User: The target is an iron-binding zinc finger CDGSH type domain-containing protein from Gammaproteobacteria.

Target sequence: MSNRIRVIPNGPLILYGDIELQDGQGRVLERSAEIGLCRCGLSQRKPWCDGSHKQSGFSDDACFEDDRAQTPDQEPAPLTVQARANAMYIASGPMTLEGAQGSTTTRTRAALCRCGQSQRKPFCDASHKACGFEAD

Starting antibody Fv, with each chain numbered sequentially: VH: QVQLVQSGAEVKKPGASVKVSCKASGYTFTYYVISWVRQAPGQGLEWMGWIIPAYGAANYAQKLQGRVTMTTDTSTSTAYMELRSLRSDDTAVYYCARGDPDSNGAFDLWGRGTLVTVSS VL: DIQMTQSPSSVSASVGDRVTITCRASQGILNDLAWYQQKPGKAPKLLIYAADILQSGVPSRFSGSGSGTDFTLTISSLQPEDFATYYCQQSYSDRSTFGGGTKVEIK

Backbone model:
Amino acid sequence: MSNRIRVIPNGPLILYGDIELQDGQGRVLERSAEIGLCRCGLSQRKPWCDGSHKQSGFSDDACFEDDRAQTPDQEPAPLTVQARANAMYIASGPMTLEGAQGSTTTRTRAALCRCGQSQRKPFCDASHKACGFEAD
Amino acid sequence: QVQLVQSGAEVKKPGASVKVSCKASGYTFTYYVISWVRQAPGQGLEWMGWIIPAYGAANYAQKLQGRVTMTTDTSTSTAYMELRSLRSDDTAVYYCARGDPDSNGAFDLWGRGTLVTVSS
Amino acid sequence: DIQMTQSPSSVSASVGDRVTITCRASQGILNDLAWYQQKPGKAPKLLIYAADILQSGVPSRFSGSGSGTDFTLTISSLQPEDFATYYCQQSYSDRSTFGGGTKVEIK
Repeated sequence: MSNRIRVIPNGPLILYGDIELQDGQGRVLERSAEIGLCRCGLSQRKPWCDGSHKQSGFSDDACFEDDRAQTPDQEPAPLTVQARANAMYIASGPMTLEGAQGSTTTRTRAALCRCGQSQRKPFCDASHKACGFEAD
Repeated sequence: QVQLVQSGAEVKKPGASVKVSCKASGYTFTYYVISWVRQAPGQGLEWMGWIIPAYGAANYAQKLQGRVTMTTDTSTSTAYMELRSLRSDDTAVYYCARGDPDSNGAFDLWGRGTLVTVSS
Repeated sequence: DIQMTQSPSSVSASVGDRVTITCRASQGILNDLAWYQQKPGKAPKLLIYAADILQSGVPSRFSGSGSGTDFTLTISSLQPEDFATYYCQQSYSDRSTFGGGTKVEIK
């Protein structure tokens, strides 16, 4: 089964496949076939989604383009997602990102917005440094 | 073609200011960080600061606090670095570089450099 | 600020030699370490990011290793075009810093 990251309109990232979620020090937080991650910056149980995006008015249509697409060489391999302290997610391994209105790309590495403020969603644009995002 | 094009060489006297420009083309300017790095003759690389074009937020090297200002003009995809109260030891080549979040902030694209000479 | 100490400051080597350059951070920086190559009169060029990932288009004779405080750049078989100065850089903190550089010279 290939790894997928679904970018939910106005909502979380949903990861499917052979997923390993890590903290910023590389310690494993969860291994699972499905993990929901906060991308609005407001979950009370970060990095996991807790539904805060619904109450905060988080808005993103999940439509994206990617001029950095990469064709994975290997099949299949795990997807490791590291939640960097006060910063983005770093996803490593073969993945397909799927958004709305046919938005899709393939990557082997991606920095993904965690703080909710990127103007390049779902990808990081370093906005976490400007907005003072704090999370383990 | 993805590139950063910098303004031309400058000669200044001590006490003056210099403003170097860096025009991005071939990519979406607001998606990446712009950093400034300088190199005095025969010396190593010195990081000066970064600016996040989407927000105008900047952070500067400690030794340059109070003397440097980094700005952007998103309508022209151009970053600027202004260094004030110039001294002879500010003589250097000044580079702009693009910081890539996908690469942990590494500088994957560099301008060719702008020589600033400060002489009394 | 995090200080980055490179060694050696210079190395004389012949084509075909294995060259090893080290970089030490004054505190832990995880893997937020990049390596750059710079030739005289030119801008630096990114070789390695995230400590061990090769930038696209960089020859496989270059490799990086390390995490935390101790990092290494290795050139497995030195080529004529590899005579240059090499810099490490941390991007872990809000104020990035470079190492002092290592000049690789022809013997």

Expert: Every structure and effect described here comes from computational prediction, not measurement.

User: How does predicted affinity change with heavy Tyr31 to Arg, heavy Tyr32 to Trp and light Leu30 to Arg?

Expert: Predicted affinity falls sharply, so the starting design remains the template. Heavy Arg31 adds a backbone hydrogen bond with target Arg120, but heavy Trp32 only rests against target Arg68, where tyrosine made a hydrogen bond. Light Arg30 also puts positive charge beside target Arg84, a plausible source of repulsion.

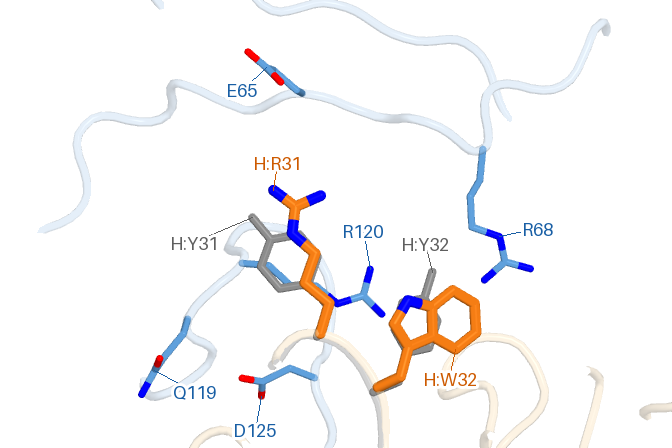
Heavy Tyr31 to Arg and Tyr32 to Trp near target Arg68 and Arg120, with old side chains gray, new ones orange and target residues blue. Throughout, dashed lines are the polar contacts of just the one model drawn; the text goes by what most predictions agree on, which may be fewer bonds.

User: My colleague expects heavy Ala54 to Pro, heavy Ala57 to Asn and light Asn31 to Tyr to weaken binding. Do they?

Expert: No, predicted binding is comparable, and the template stays. Heavy Pro54 loses alanine's contact with target Gln119, while heavy Asn57 still touches target Ala130. Light Tyr31 trades a hydrogen bond to target Arg84 for one to Gln82, perhaps an even exchange.

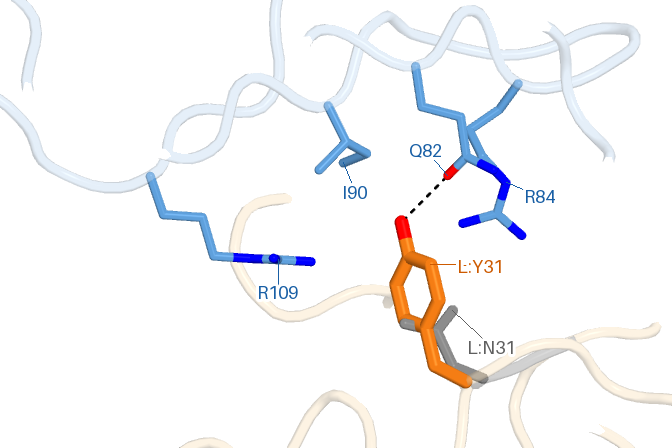
Light Asn31 to Tyr, with target Gln82 and Arg84.

User: Suppose heavy Tyr31 to Trp, Pro101 to Ile and Asp102 to Gly were present. Would the antibody bind more poorly?

Expert: No, it is predicted to bind about as well, leaving the template unchanged. Heavy Gly102 gives up salt bridges to target Arg68 and Arg107 but keeps the backbone hydrogen bond with Arg109. New contacts may compensate: heavy Trp31 reaches target Glu65 and Asp67, and heavy Ile101 reaches target Met88 and Ala126.

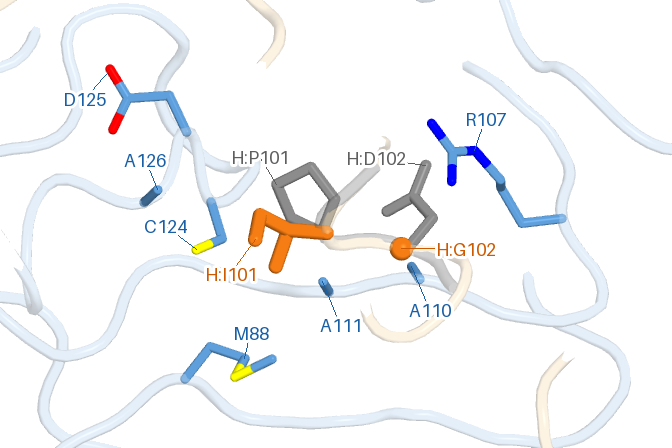
Heavy Pro101 to Ile and Asp102 to Gly, with target Met88, Arg107 and Ala126.

User: State whether heavy Tyr32 to Thr, Ile52 to Glu and Asp102 to Arg together are favourable for binding.

Expert: Strongly unfavourable in the prediction, and they are dropped. No reliable binding arrangement emerges, so explanations rest on the template's contacts. Heavy Arg102 would reverse the charge facing target Arg68 and Arg107, and heavy Glu52 would replace a hydrophobic group lying against target Ala126 and Ala130.

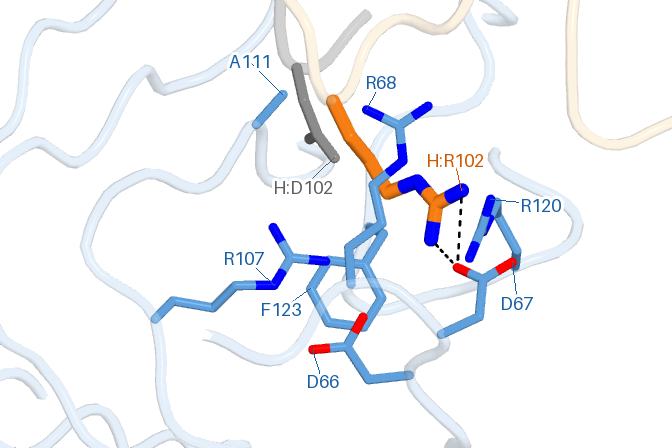
Heavy Asp102 to Arg, with target Arg68 and Arg107.

User: Do heavy Thr30 to Val, Ile52 to Thr and Tyr55 to Phe strengthen binding?

Expert: No, predicted binding gets weaker, so the template stands. Heavy Thr52 keeps target Ala126 but no longer reaches Lys129 or Ala130. Heavy Phe55, lacking a hydroxyl, loses the hydrogen bond to the backbone of target Gln117. Either loss could matter, while heavy position 30 only grazes target Asp125 before and after.

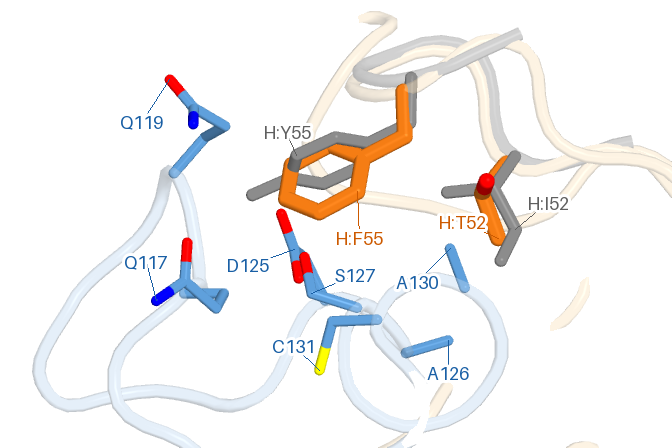
Heavy Tyr55 to Phe and Ile52 to Thr, with target Gln117, Ala126 and Ala130.

User: Describe the change in predicted affinity from heavy Val33 to Ile, heavy Ala54 to Lys and light Tyr49 to Asn.

Expert: Predicted affinity holds steady, and the template is kept. Heavy Ile33 now sits against target Ala126 and Lys129, and heavy Lys54 hydrogen-bonds to target Ser127 and the Gln117 backbone. However, heavy Tyr55 loses its own bond to that backbone, and light Asn49 largely leaves target Arg109. Gains and losses seem to cancel.

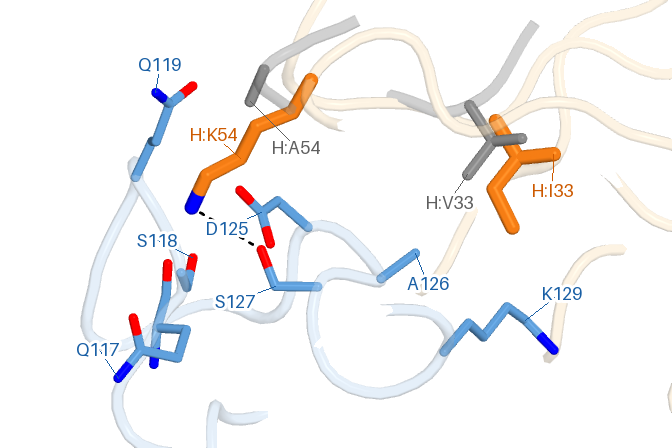
Heavy Ala54 to Lys and Val33 to Ile, with target Gln117, Ser127 and Lys129.

User: Is my colleague right that the variant with heavy Thr30 to Ser, Tyr32 to Leu and Asp102 to Pro binds more poorly than the template?

Expert: Yes, predicted binding is weaker, and it is set aside. Heavy Pro102 nestles against target Arg109, Ala110 and Ala111 but cannot form aspartate's salt bridges. Heavy Leu32 loses the hydrogen bond to target Arg68, and heavy Asn104 loses its bond to Arg109. The added packing apparently cannot cover these losses.

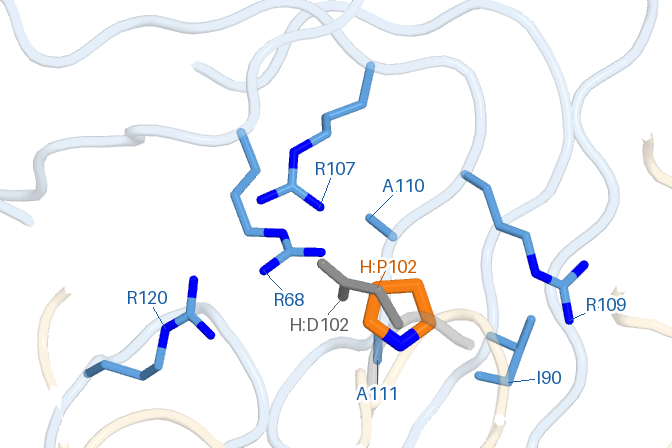
Heavy Asp102 to Pro, with target Arg68, Arg109 and Ala111.

User: With heavy Tyr32 to Glu, heavy Asp102 to Ile and light Leu30 to Tyr, would it become a poorer binder?

Expert: Yes, a far poorer one in the prediction, so the template stays. The model finds no convincing placement for the antibody. Heavy Ile102 would put a branched, nonpolar group where aspartate pairs with target Arg68 and Arg107, but the other mutations could also contribute.

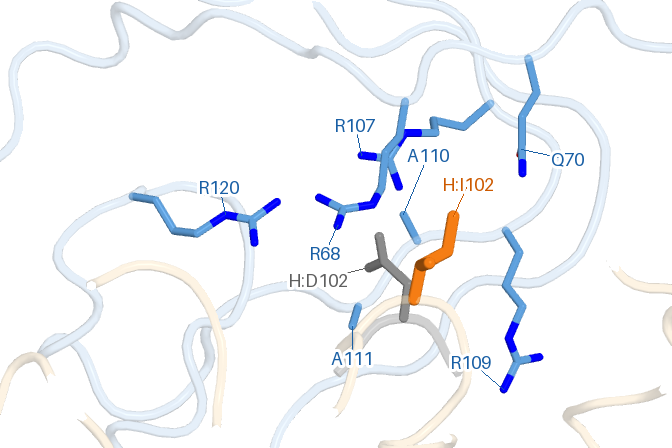
Heavy Asp102 to Ile, with target Arg68 and Arg107.

User: Is combining heavy Ile52 to Ser, heavy Tyr55 to Trp and light Ala50 to Val favourable or unfavourable?

Expert: Unfavourable for predicted binding, and it is not kept. Heavy Ser52 loses isoleucine's contacts with target Ala126, Lys129 and Ala130. Heavy Trp55 hydrogen-bonds to target Ser127 instead of the Gln117 backbone, and light Val50 takes over from light Ile53 against target Arg109. As with threonine, shrinking heavy position 52 is a likely cost.

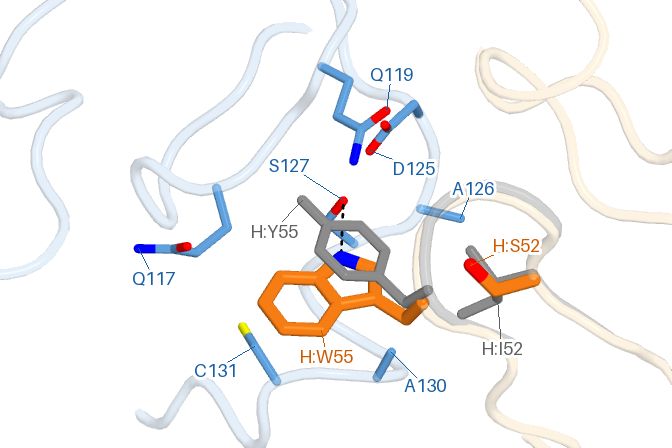
Heavy Tyr55 to Trp and Ile52 to Ser, with target Gln117, Ala126 and Ser127.

User: Does the variant with heavy Ala57 to Ile, Pro101 to Arg and Asp102 to Leu bind more strongly?

Expert: No, predicted binding gets much weaker, and the template remains. There is no dependable modelled complex to inspect. Plausibly, removing heavy Asp102's negative charge while adding a positive one next door suits this arginine-rich part of the target badly.

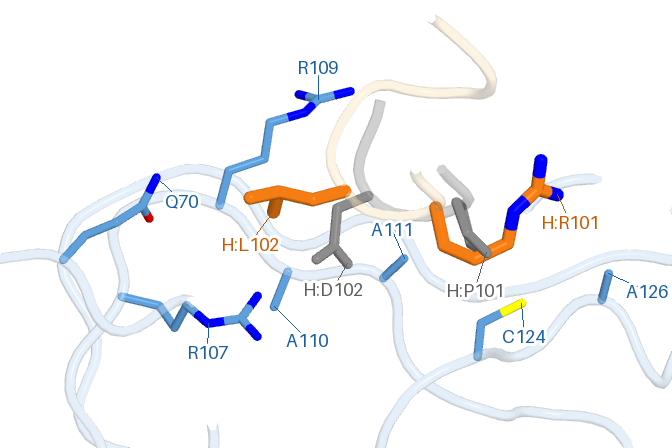
Heavy Asp102 to Leu and Pro101 to Arg, with target Arg107, Arg109 and Cys124.

User: What happens to predicted affinity with heavy Tyr32 to Trp, Tyr55 to Arg and Asp108 to Ser?

Expert: Predicted affinity holds steady, as does the template. Heavy Arg55 preserves the hydrogen bond to the target's Gln117 backbone and adds one to Ser127. Heavy Trp32 swaps hydrogen bonding to target Arg68 for packing against Arg68 and Arg120, and heavy Ser108 makes no lasting contact. Tryptophan's tolerance here suggests the first variant's drop involved its new arginines.

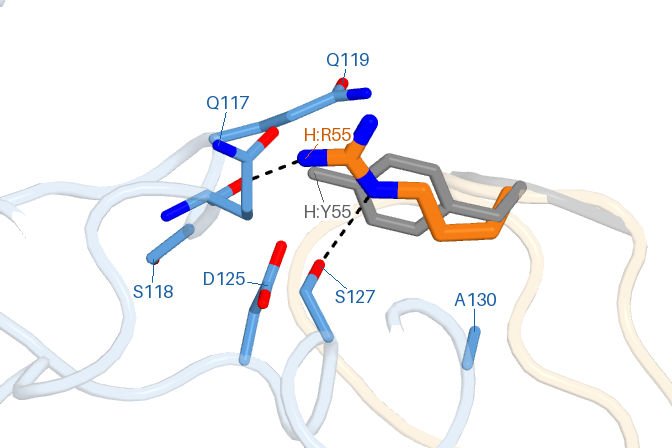
Heavy Tyr55 to Arg, with target Gln117 and Ser127.

User: My colleague thinks heavy Ala54 to Thr, Tyr55 to Arg and Gly105 to Tyr give poorer binding. Is that true?

Expert: No, this variant is predicted to bind more strongly and becomes the template. Heavy Tyr105 reaches surface that glycine left untouched, lying against target Met88, Ala126, His128 and Lys129 and hydrogen-bonding to His128. Heavy Thr54 trades contact with target Gln119 for a hydrogen bond to Asp125, and heavy Arg55 again bonds to target Gln117 and Ser127. Together these seem to outweigh the lost salt bridge between light Asp94 and target Lys129.

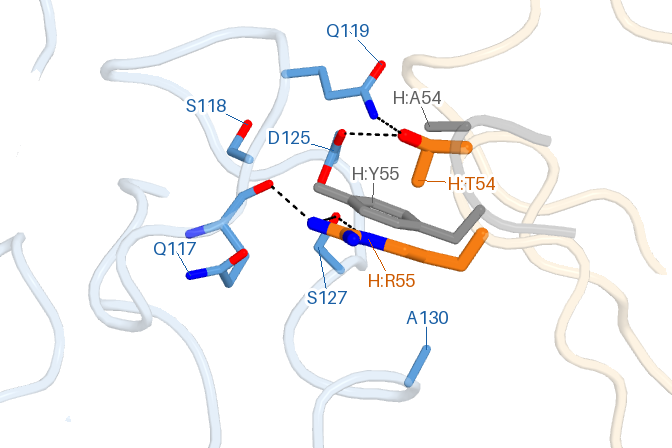
Heavy Tyr55 to Arg and Ala54 to Thr, with target Gln117, Asp125 and Ser127.

User: Suppose this template carried heavy Tyr31 to His, heavy Asp108 to Thr and light Leu30 to Asn. Would binding suffer?

Expert: No, predicted binding improves, and these mutations join the template. Heavy His31 keeps tyrosine's contact with target Arg120 and adds a hydrogen bond to it. Light Asn30 bonds to the backbone of target Gly24, which leucine only brushed. Heavy position 108 makes no stable contact either way, so the contacts don't explain any effect it has.

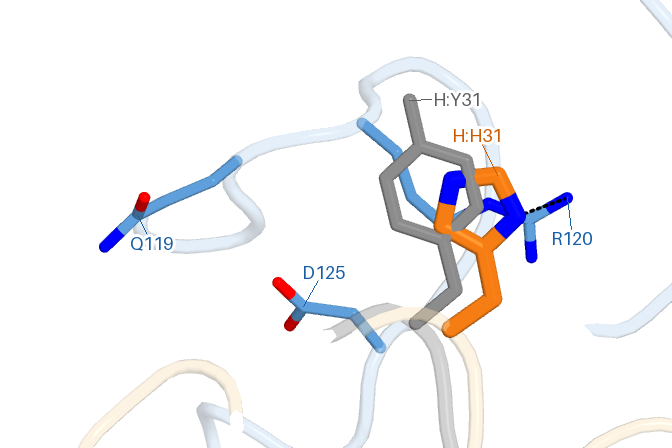
Heavy Tyr31 to His, with target Gln119, Arg120 and Asp125.

User: State whether heavy Ile52 to Asn, Asp102 to Glu and Tyr105 to Ser are favourable or unfavourable together.

Expert: Very unfavourable for predicted binding, so the template is unchanged. The antibody's position becomes uncertain. Heavy Asn52 and Ser105 would remove much of the packing around target Ala126 and Lys129. Heavy Glu102 keeps the charge and might be too long, but its effect cannot be separated.

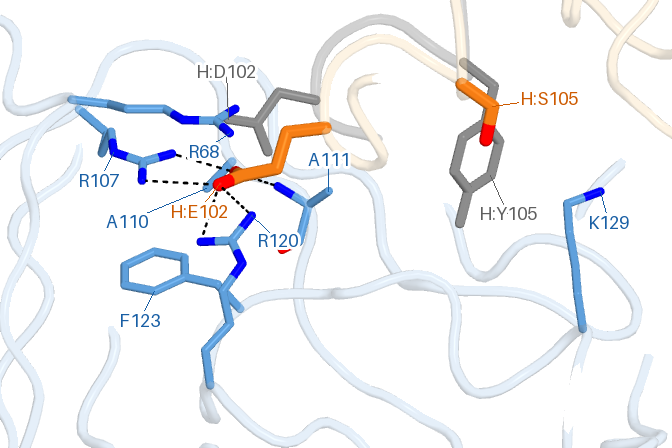
Heavy Asp102 to Glu and Tyr105 to Ser, with target Arg68, Arg107 and Lys129.

User: Do heavy Thr54 to Val, heavy Tyr105 to Gly and light Asn31 to Asp strengthen binding?

Expert: No, predicted binding gets weaker, and they are discarded. Heavy Val54 resembles threonine in shape but cannot hydrogen-bond to target Asp125, and heavy Gly105 abandons the patch around target His128. Light Asp31 turns a hydrogen bond with target Arg84 into a salt bridge, apparently without making up the difference.

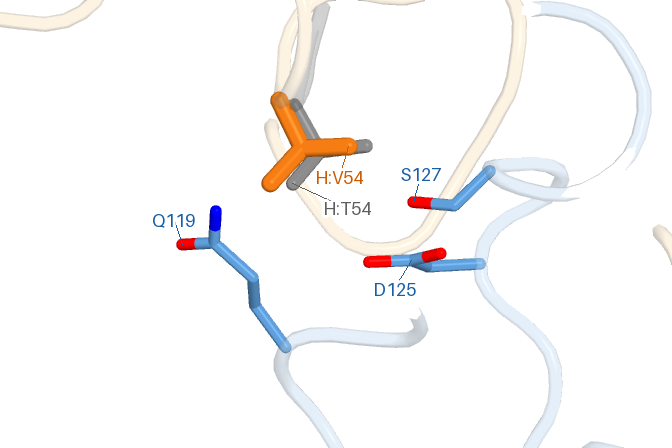
Heavy Thr54 to Val, with target Gln119 and Asp125.

User: Which design is best overall, and what does this target want?

Expert: The best carries heavy Tyr31 to His, Ala54 to Thr, Tyr55 to Arg, Gly105 to Tyr and Asp108 to Thr, plus light Leu30 to Asn. It is predicted to bind far better than the start, with moderate confidence in its interface.

Final sequence: VH: QVQLVQSGAEVKKPGASVKVSCKASGYTFTHYVISWVRQAPGQGLEWMGWIIPTRGAANYAQKLQGRVTMTTDTSTSTAYMELRSLRSDDTAVYYCARGDPDSNYAFTLWGRGTLVTVSS VL: DIQMTQSPSSVSASVGDRVTITCRASQGINNDLAWYQQKPGKAPKLLIYAADILQSGVPSRFSGSGSGTDFTLTISSLQPEDFATYYCQQSYSDRSTFGGGTKVEIK

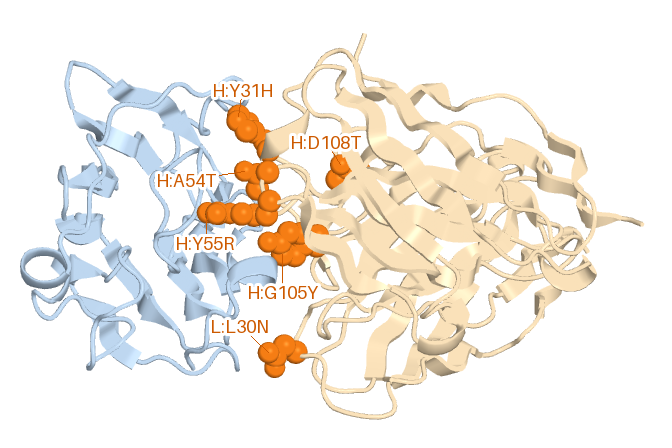
The final complex, target pale blue and binder pale orange, with side chains that differ from the start as orange spheres.

Mutations came in groups, so individual roles are inferred. The predictions favour acidic and hydrogen-bonding partners for the target's arginines: heavy Asp100, Asp102 and Tyr32 at Arg68, heavy Asp102 at Arg107, heavy Asn104 at Arg109, heavy His31 at Arg120, and light Asn31 and Asp32 at Arg84.

Around target Ala126 and Lys129, they favour hydrophobic and aromatic bulk from heavy Ile52, Trp50 and Tyr105. Hydrogen-bond donors suit heavy positions 54 and 55, facing target Asp125, Ser127 and the Gln117 backbone, and light position 30, facing the target's Gly24 backbone.

The predictions argue against small or polar residues at heavy position 52, removing heavy Tyr105, and positive charge beside target Arg84. Heavy Asp102 is best kept, since glycine is its only replacement in a variant that holds its predicted affinity.